# Side-chain replacements in a minibinder against an RsbRD N-terminal domain protein

The target was a Desulfonatronum protein containing the N-terminal domain of the RsbT co-antagonist RsbRD. Its site combined helices and loops bearing aromatic, aliphatic and polar side chains.

Target sequence: MTNDIIELLKENRSMLVERWTEATLRTYPSESARFYSKEKDQFLNPVGHAMGKGLSEIFDAMLAGLDVQQIRPMLDSMVRIRAVQGFAPSNSLAFLLFIKKIIRDELGAEIQSKGLEKQLAAFEERVDGVLLVAFDVYAQCRQTLSDIKNSEFINRHTQLLKRANLMSEETRLS

Starting binder, 66 residues: SKEEIIKAYKKAATRFIKKMDIQFDRAQIAAAESGNKKLEEFVKEGFKEFQKIARKLKKIYELLKQ

This is the structural model for those sequences.
Amino acid sequence: MTNDIIELLKENRSMLVERWTEATLRTYPSESARFYSKEKDQFLNPVGHAMGKGLSEIFDAMLAGLDVQQIRPMLDSMVRIRAVQGFAPSNSLAFLLFIKKIIRDELGAEIQSKGLEKQLAAFEERVDGVLLVAFDVYAQCRQTLSDIKNSEFINRHTQLLKRANLMSEETRLS
Amino acid sequence: SKEEIIKAYKKAATRFIKKMDIQFDRAQIAAAESGNKKLEEFVKEGFKEFQKIARKLKKIYELLKQ
């Protein structure tokens, strides 16, 4: 009856998501990490609340077996925000892997006693897929930020170059 | 309605707090990468002062609900 990894994970959902959220919030700078981990009021700590909600949604999507395209929108806000916050690429995304260790730490003995190791490995491949989609979202965000910067630089200087008339395609060999 | 106004205030206030928290996180990361300890302390002090403002925004919300 409970010889199914998905049902075991559902039975422990609240604990696993809580542990995942706490681990993720500890990756923030030390003063923020302390505040986000301690402040339970949703009004005062919207970051901690939003993180918990986002990780809960990702966890449920993995339990439901949603494909990577269905998961992409769920990742978008969390990954893009971390990219804009200035985290290094590995630090921006590594939090998605924390759930693997958390499951093994909390449920490893029960998984072994029930012979669920192969089923767990298959679930962990879904985590790897989520990470790959998250990397695509991160890379797109970084490219967009770069394009905006370049466009602003080009726009500011294009008018000056036109007025100076320093270069014309008609007067230059390619 | 009063209930709609209170709900709109809560939504706006919590969105503002979230955005400010994100900007202080960004500043803390940048300060740490610079190696400038004085700047790091300045940013941490700013984050603590902002949390005092956030608590006032919550107090306003509680008074609106009366």

The binder's first helix ran from target Phe43 and Pro46 past Tyr36 to Pro29 and Gln85. Its second helix met target Glu31, Phe35 and the loop carrying Asp41, Phe43 and Leu44. Each variant was made from the best design so far, called the working design. All structures, and all gains, losses and neutral effects, were computational estimates rather than measurements.

## A13F and L57A

Binder Ala13 rested against target Phe43, which binder Leu57 only grazed. Carrying A13F and L57A, the binder was predicted to be far weaker than the starting design. No reliable bound structure emerged. The larger residue at position 13 may have crowded target Phe43, but the two replacements were not separated.

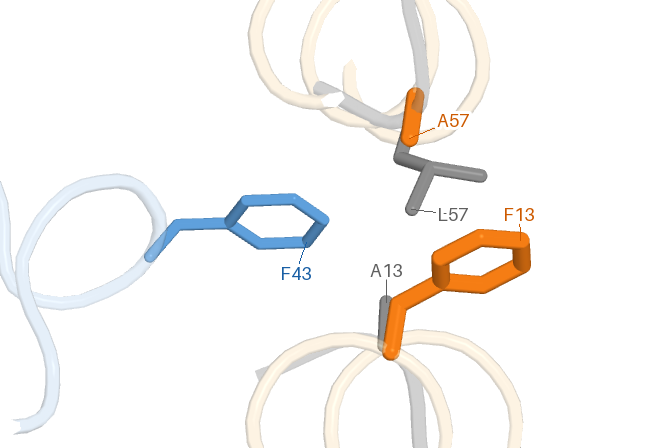
A13F and L57A beside target Phe43, with old side chains gray, new ones orange and target residues blue. Each close-up shows one of several predicted models, with close polar atoms joined by dashes; the text goes by what most predictions agree on, which may be fewer bonds.

## Y61I

Binder Tyr61 met target Phe43 from the second helix. When binding was examined for Y61I, the result was a large predicted loss. The variant could not be placed with confidence; isoleucine perhaps lacked the reach and broad face of the ring.

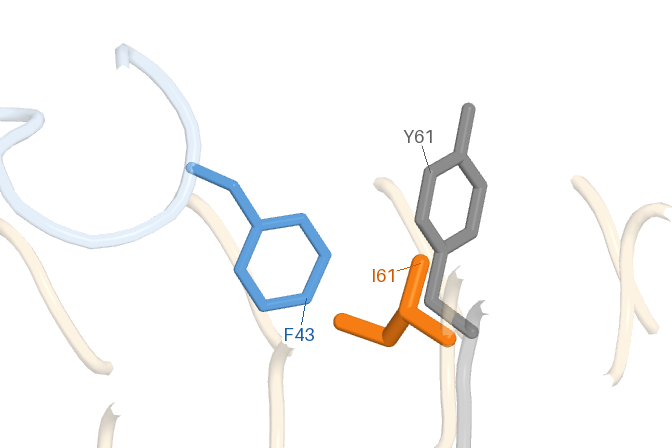
Y61I near target Phe43, overlaid on the earlier pose.

## Q28N

Binder Gln28 touched target Pro29 and hydrogen-bonded to target Ser32. For Q28N, the computed call was that binding went down. The binding geometry was uncertain, but an amide held on a chain one carbon shorter may have fallen short of the serine.

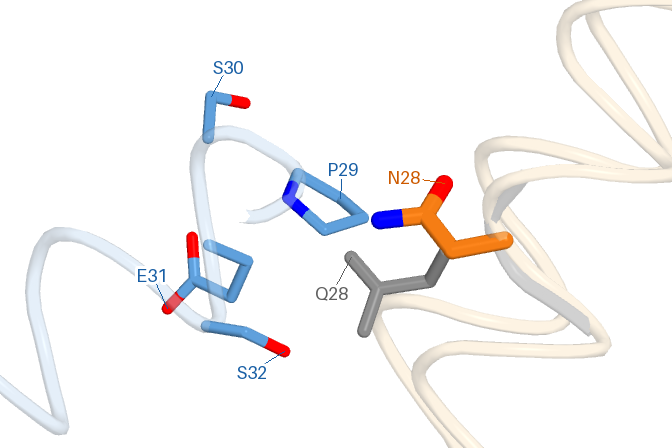
Q28N near target Pro29, Glu31 and Ser32, overlaid on the earlier pose.

## Q51K

Binder Gln51, in the second helix, lay against target Phe35. With Q51K, the binder was expected to be much weaker than the working design. Its placement was unresolved. Partly burying a charge beside the ring could have been costly.

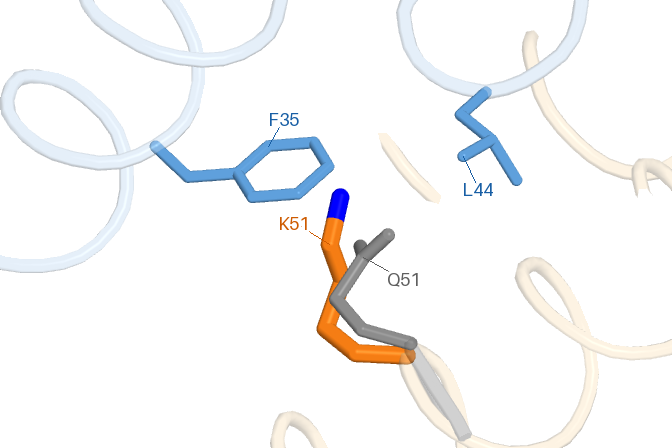
Q51K near target Phe35 and Leu44, overlaid on the earlier pose.

## I29Q

Binder Ile29 contacted target Pro29, Gln85 and Phe87. Modelling of I29Q returned a large loss of binding and no dependable complex. A polar amide was probably a poor substitute for hydrocarbon beside the proline and phenylalanine.

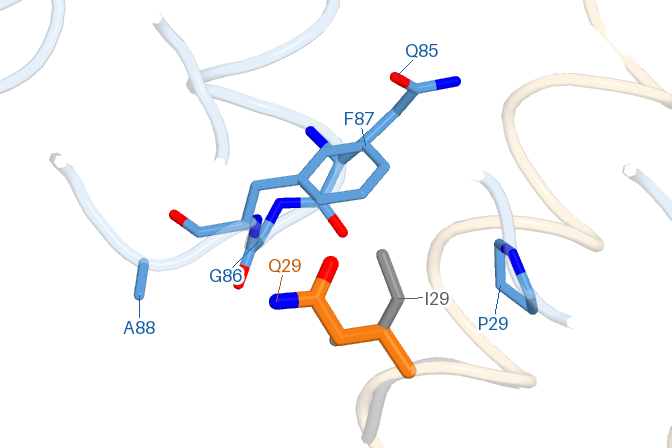
I29Q near target Pro29, Gln85 and Phe87, overlaid on the earlier pose.

## T14L

Binder Thr14 touched target Phe43 from the first helix. The prediction for T14L was that binding fell. The new contacts could not be established, though leucine's forked end may have fitted poorly against the target loop.

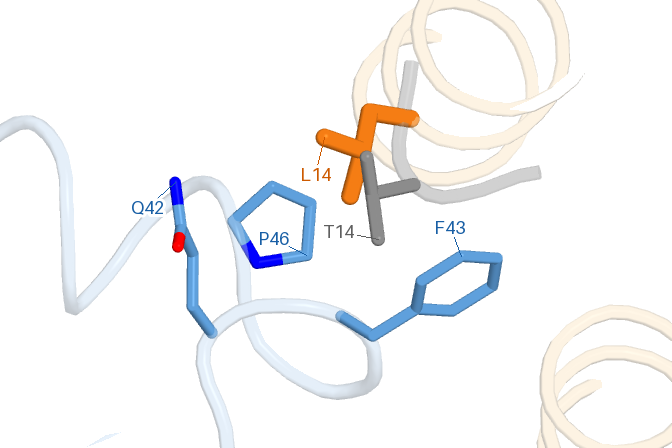
T14L beside target Gln42, Phe43 and Pro46.

## T14F

T14F put an aromatic ring in place of the same threonine, next to target Phe43. This binder was also predicted to be weaker than the working design. No trustworthy arrangement was found; a rigid ring was possibly hard to accommodate there.

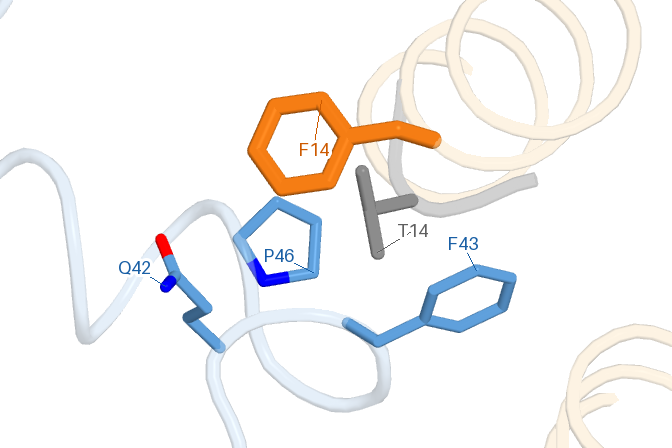
T14F beside target Gln42, Phe43 and Pro46.

## F47Y

Binder Phe47 lay across target Glu31, Ser32 and Phe35. For F47Y, the estimate of binding showed a loss. The pose was uncertain, but the added hydroxyl may have met this target helix without room or a hydrogen-bond partner.

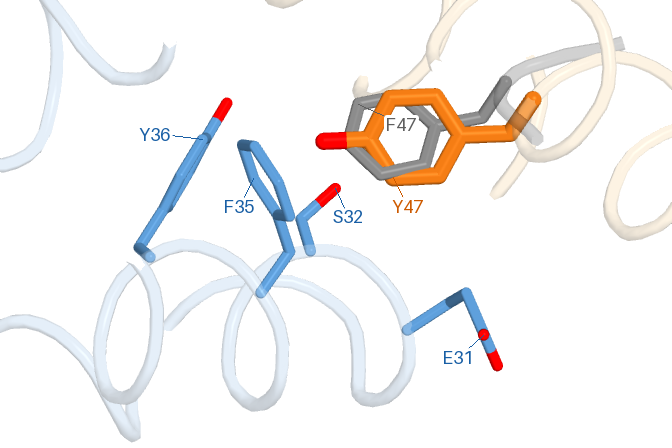
F47Y beside target Glu31, Ser32, Phe35 and Tyr36.

## K10I

Binder Lys10 leaned on target Phe43. The call for K10I was that predicted binding dropped sharply. No well-defined complex resulted. Lysine's flexible methylene chain can lie along a ring, which the shorter, β-branched isoleucine perhaps could not do here.

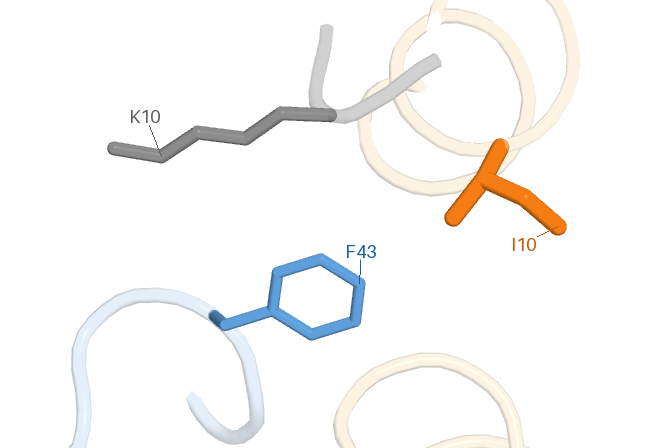
K10I near target Phe43, overlaid on the earlier pose.

## K18H

Binder Lys18 contacted target Pro46. Carrying K18H, the binder was predicted to be about as strong as before. Histidine kept the proline contact, suggesting that it did not specifically require lysine. The starting sequence remained the working design.

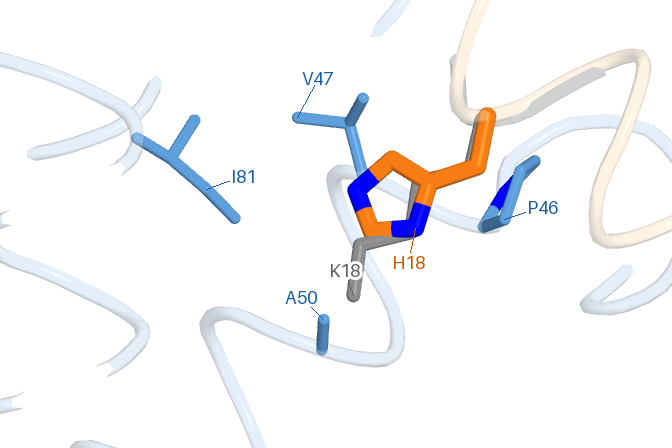
K18H beside target Pro46, Val47, Ala50 and Ile81.

## K18A and D21L

In the first helix, binder Lys18 touched target Pro46, while binder Asp21 touched target Tyr36 and Val47. Binding computed for K18A with D21L showed a gain, and both replacements entered the working design.

Binder Ala18 still met the proline, and Leu21 lay against target Phe35, Pro46 and Val47. Binder Lys48 lost its contact with target Glu31. Exchanging a carboxylate for hydrocarbon plausibly suited the nonpolar patch around position 21, although neither replacement was tested alone.

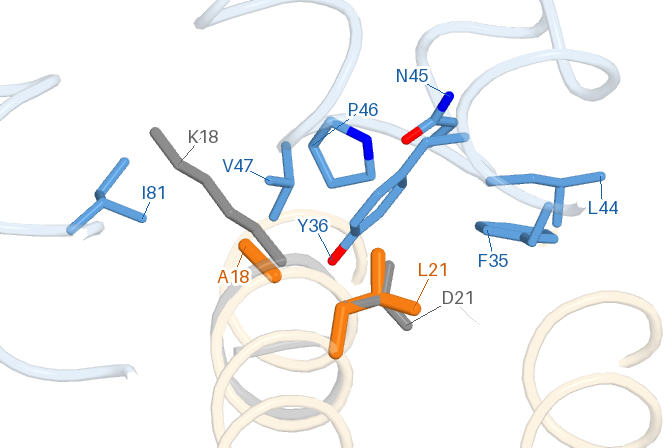
K18A and D21L beside target Phe35, Tyr36, Pro46 and Val47.

## K44H and K58V

Binder Lys44 touched target Glu31; binder Lys58 lay along target Phe43 and Leu44 and formed a salt bridge with target Asp41. For K44H with K58V, predicted binding was far down. The variant had no reliable placement. Removing the salt bridge was a plausible cause, but either replacement could have contributed.

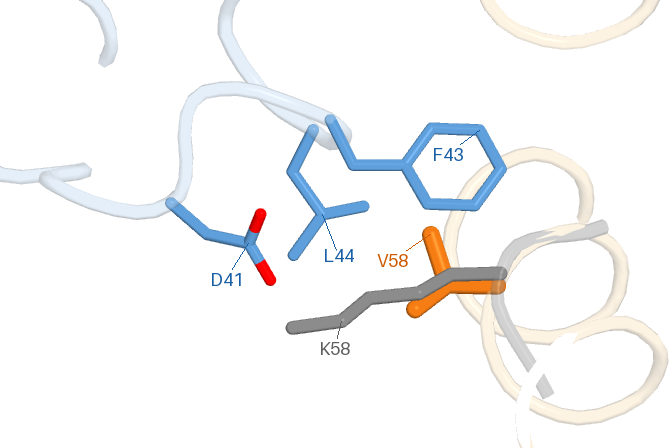
K58V beside target Asp41, Phe43 and Leu44.

## D25L

Binder Asp25 contacted target Tyr28 and Tyr36 and hydrogen-bonded to target Ser32, Tyr36 and Gln85. With D25L, the binder was expected to be weaker than the working design.

Leucine retained both tyrosine contacts but none of those hydrogen bonds, and the binder shifted. Target Tyr36 gained hydrogen bonds with binder Gln28 and the backbone of binder Leu21. However, binder Arg26 lost its bond to the target Val84 backbone, and binder Gln28 and Phe47 parted from target Pro29 and Glu31, respectively. The new contacts apparently did not repay these losses.

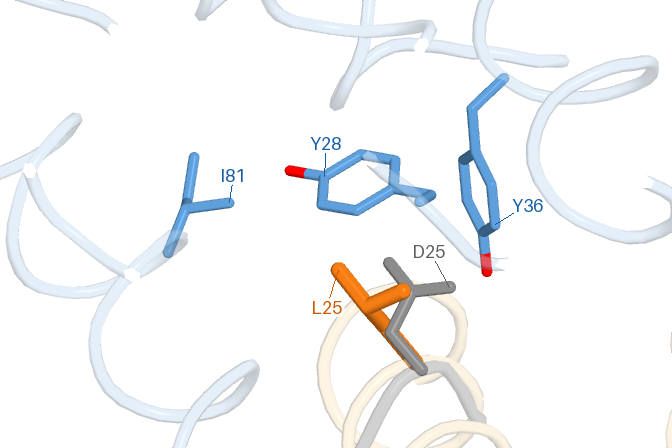
D25L near target Tyr28, Tyr36 and Ile81, with the old binder overlaid on the new pose.

## D25A

D25A trimmed the same hydrogen-bonding aspartate to a methyl group. When binding was modelled, the result was a loss. Alanine still touched both target tyrosines, and the backbone of binder Leu21 bonded to target Tyr36, but the aspartate's hydrogen bonds vanished, as did that of binder Arg26. Losses with both small and large nonpolar residues pointed to missing polar bonds more than to size.

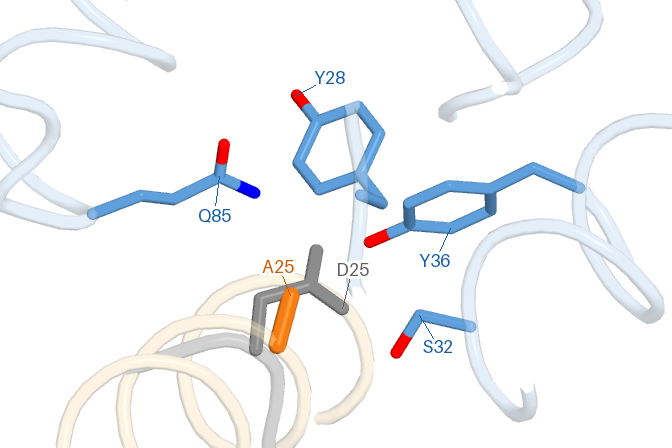
D25A beside target Tyr28, Ser32, Tyr36 and Gln85.

## R55K

Binder Arg55 rested on target Leu44. The computed call for R55K was that binding stayed roughly level, and arginine was retained. Lysine made the same contact, so either long side chain seemed adequate.

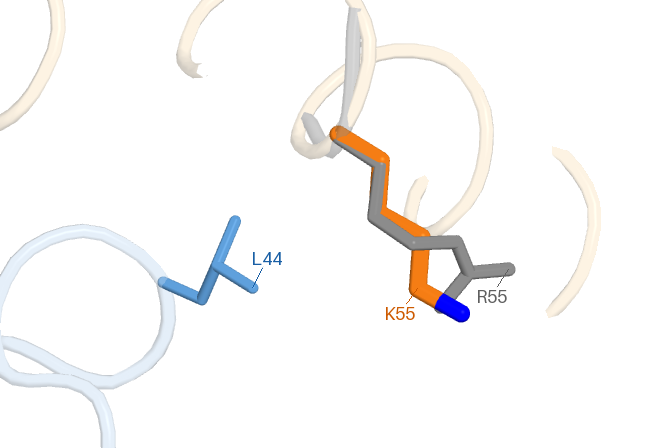
R55K near target Leu44, with the old binder overlaid on the new pose.

## K10N and K44Q

Binder Lys10 and Lys44 met target Phe43 and Glu31, respectively. Carrying K10N and K44Q, the binder was predicted to be weaker than the working design. Its Asn10 scarcely reached the ring, and its Gln44 made no persistent target contact. Reduced packing, lost charge attraction or both may have been responsible.

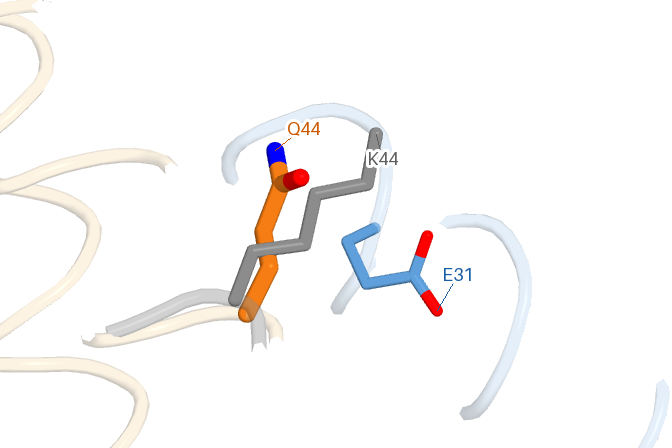
K44Q beside target Glu31.

## T14M

T14M replaced binder Thr14, the neighbour of target Phe43. The estimate of binding showed a gain, and methionine was carried forward. It reached target Gln42 as well as Phe43, while binder Leu21 gained contact with target Tyr36. An unbranched, flexible chain may have followed the loop better than leucine or phenylalanine, although those were tested before K18A and D21L were present.

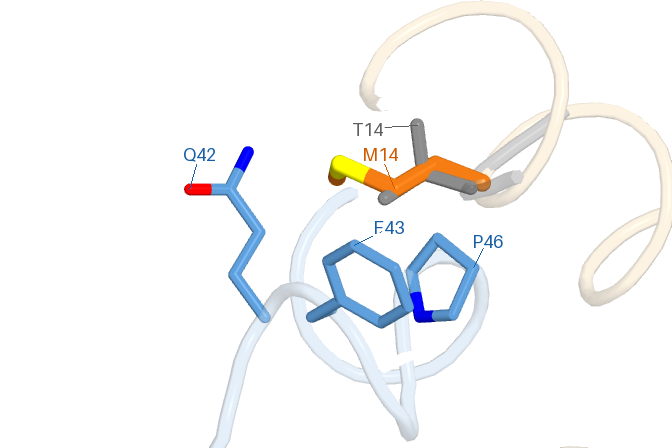
T14M beside target Gln42, Phe43 and Pro46.

## D25E

D25E added one methylene to binder Asp25, the hydrogen-bond partner of target Ser32, Tyr36 and Gln85. The prediction was that binding rose greatly, and the replacement joined the working design.

Glutamate kept the bonds to target Tyr36 and Gln85, gave up that to Ser32, and extended its packing from the two tyrosines to Pro29 and Gln85. Binder Gln28 gained contact with target Glu31, including a hydrogen bond to its backbone, while binder Ile22 and Arg26 lost some packing. The longer chain probably placed the carboxylate more comfortably while covering more surface.

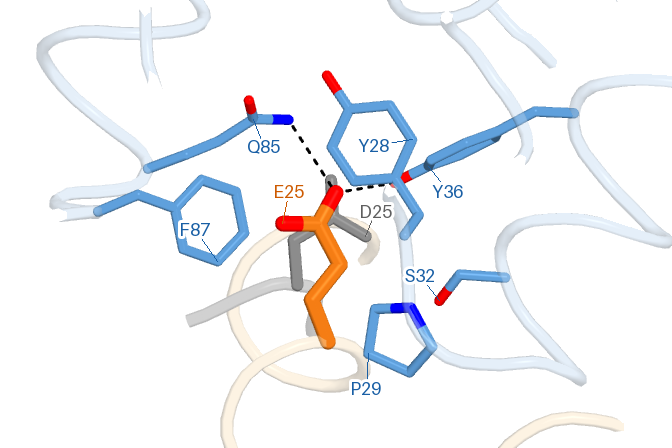
D25E beside target Tyr28, Pro29, Ser32, Tyr36 and Gln85.

## A54Y

Binder Ala54, in the second helix, only brushed target Phe43 and Leu44. With A54Y, the binder was expected to be far weaker than the working design. No credible bound arrangement emerged; the space beside the loop was probably too small for tyrosine.

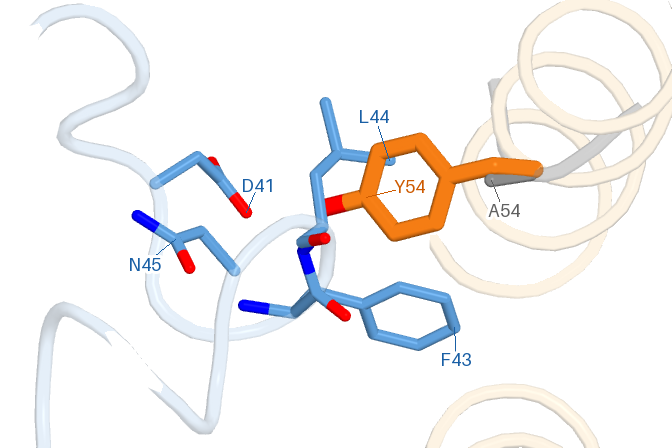
A54Y near target Asp41, Phe43, Leu44 and Asn45, overlaid on the earlier pose.

## The design carrying T14M, K18A, D21L and D25E

The best design combined these four replacements. It was predicted to bind far better than the start, and its interface was modelled with confidence.

Final binder: SKEEIIKAYKKAAMRFIAKMLIQFERAQIAAAESGNKKLEEFVKEGFKEFQKIARKLKKIYELLKQ

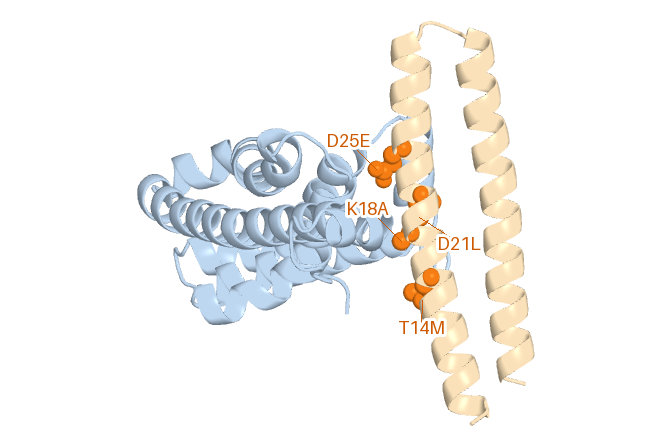
The final complex, with the target pale blue, the binder pale orange and the side chains changed by T14M, K18A, D21L and D25E as orange spheres.

## What the target wanted from a binder

The predictions favored surrounding target Phe43 with binder Lys10, Ala13, Met14, Ile17, Lys58 and Tyr61, with Lys58 also pairing with target Asp41. Long, flexible chains suited binder positions 10 and 14, an aromatic ring suited 61, and a small residue suited 54.

At target Tyr36 and Gln85, they favored a hydrogen-bonding carboxylate at binder position 25, with glutamate well ahead of aspartate. Nonpolar Leu21, introduced together with Ala18, suited the adjacent patch at target Phe35 and Val47. Binder Gln28, Ile29, Phe47 and Gln51 were best retained along the target stretch from Pro29 to Phe35, whereas binder positions 18 and 55 tolerated the changes tried.

The changes to avoid in the binder were nonpolar residues at 25, a shorter amide at 28, a polar amide at 29, an added hydroxyl at 47 and a positive charge at 51. Around the target loop, the predictions disfavored isoleucine at binder position 10 or 61, leucine or phenylalanine at 14, and a bulky ring at 54 or possibly 13.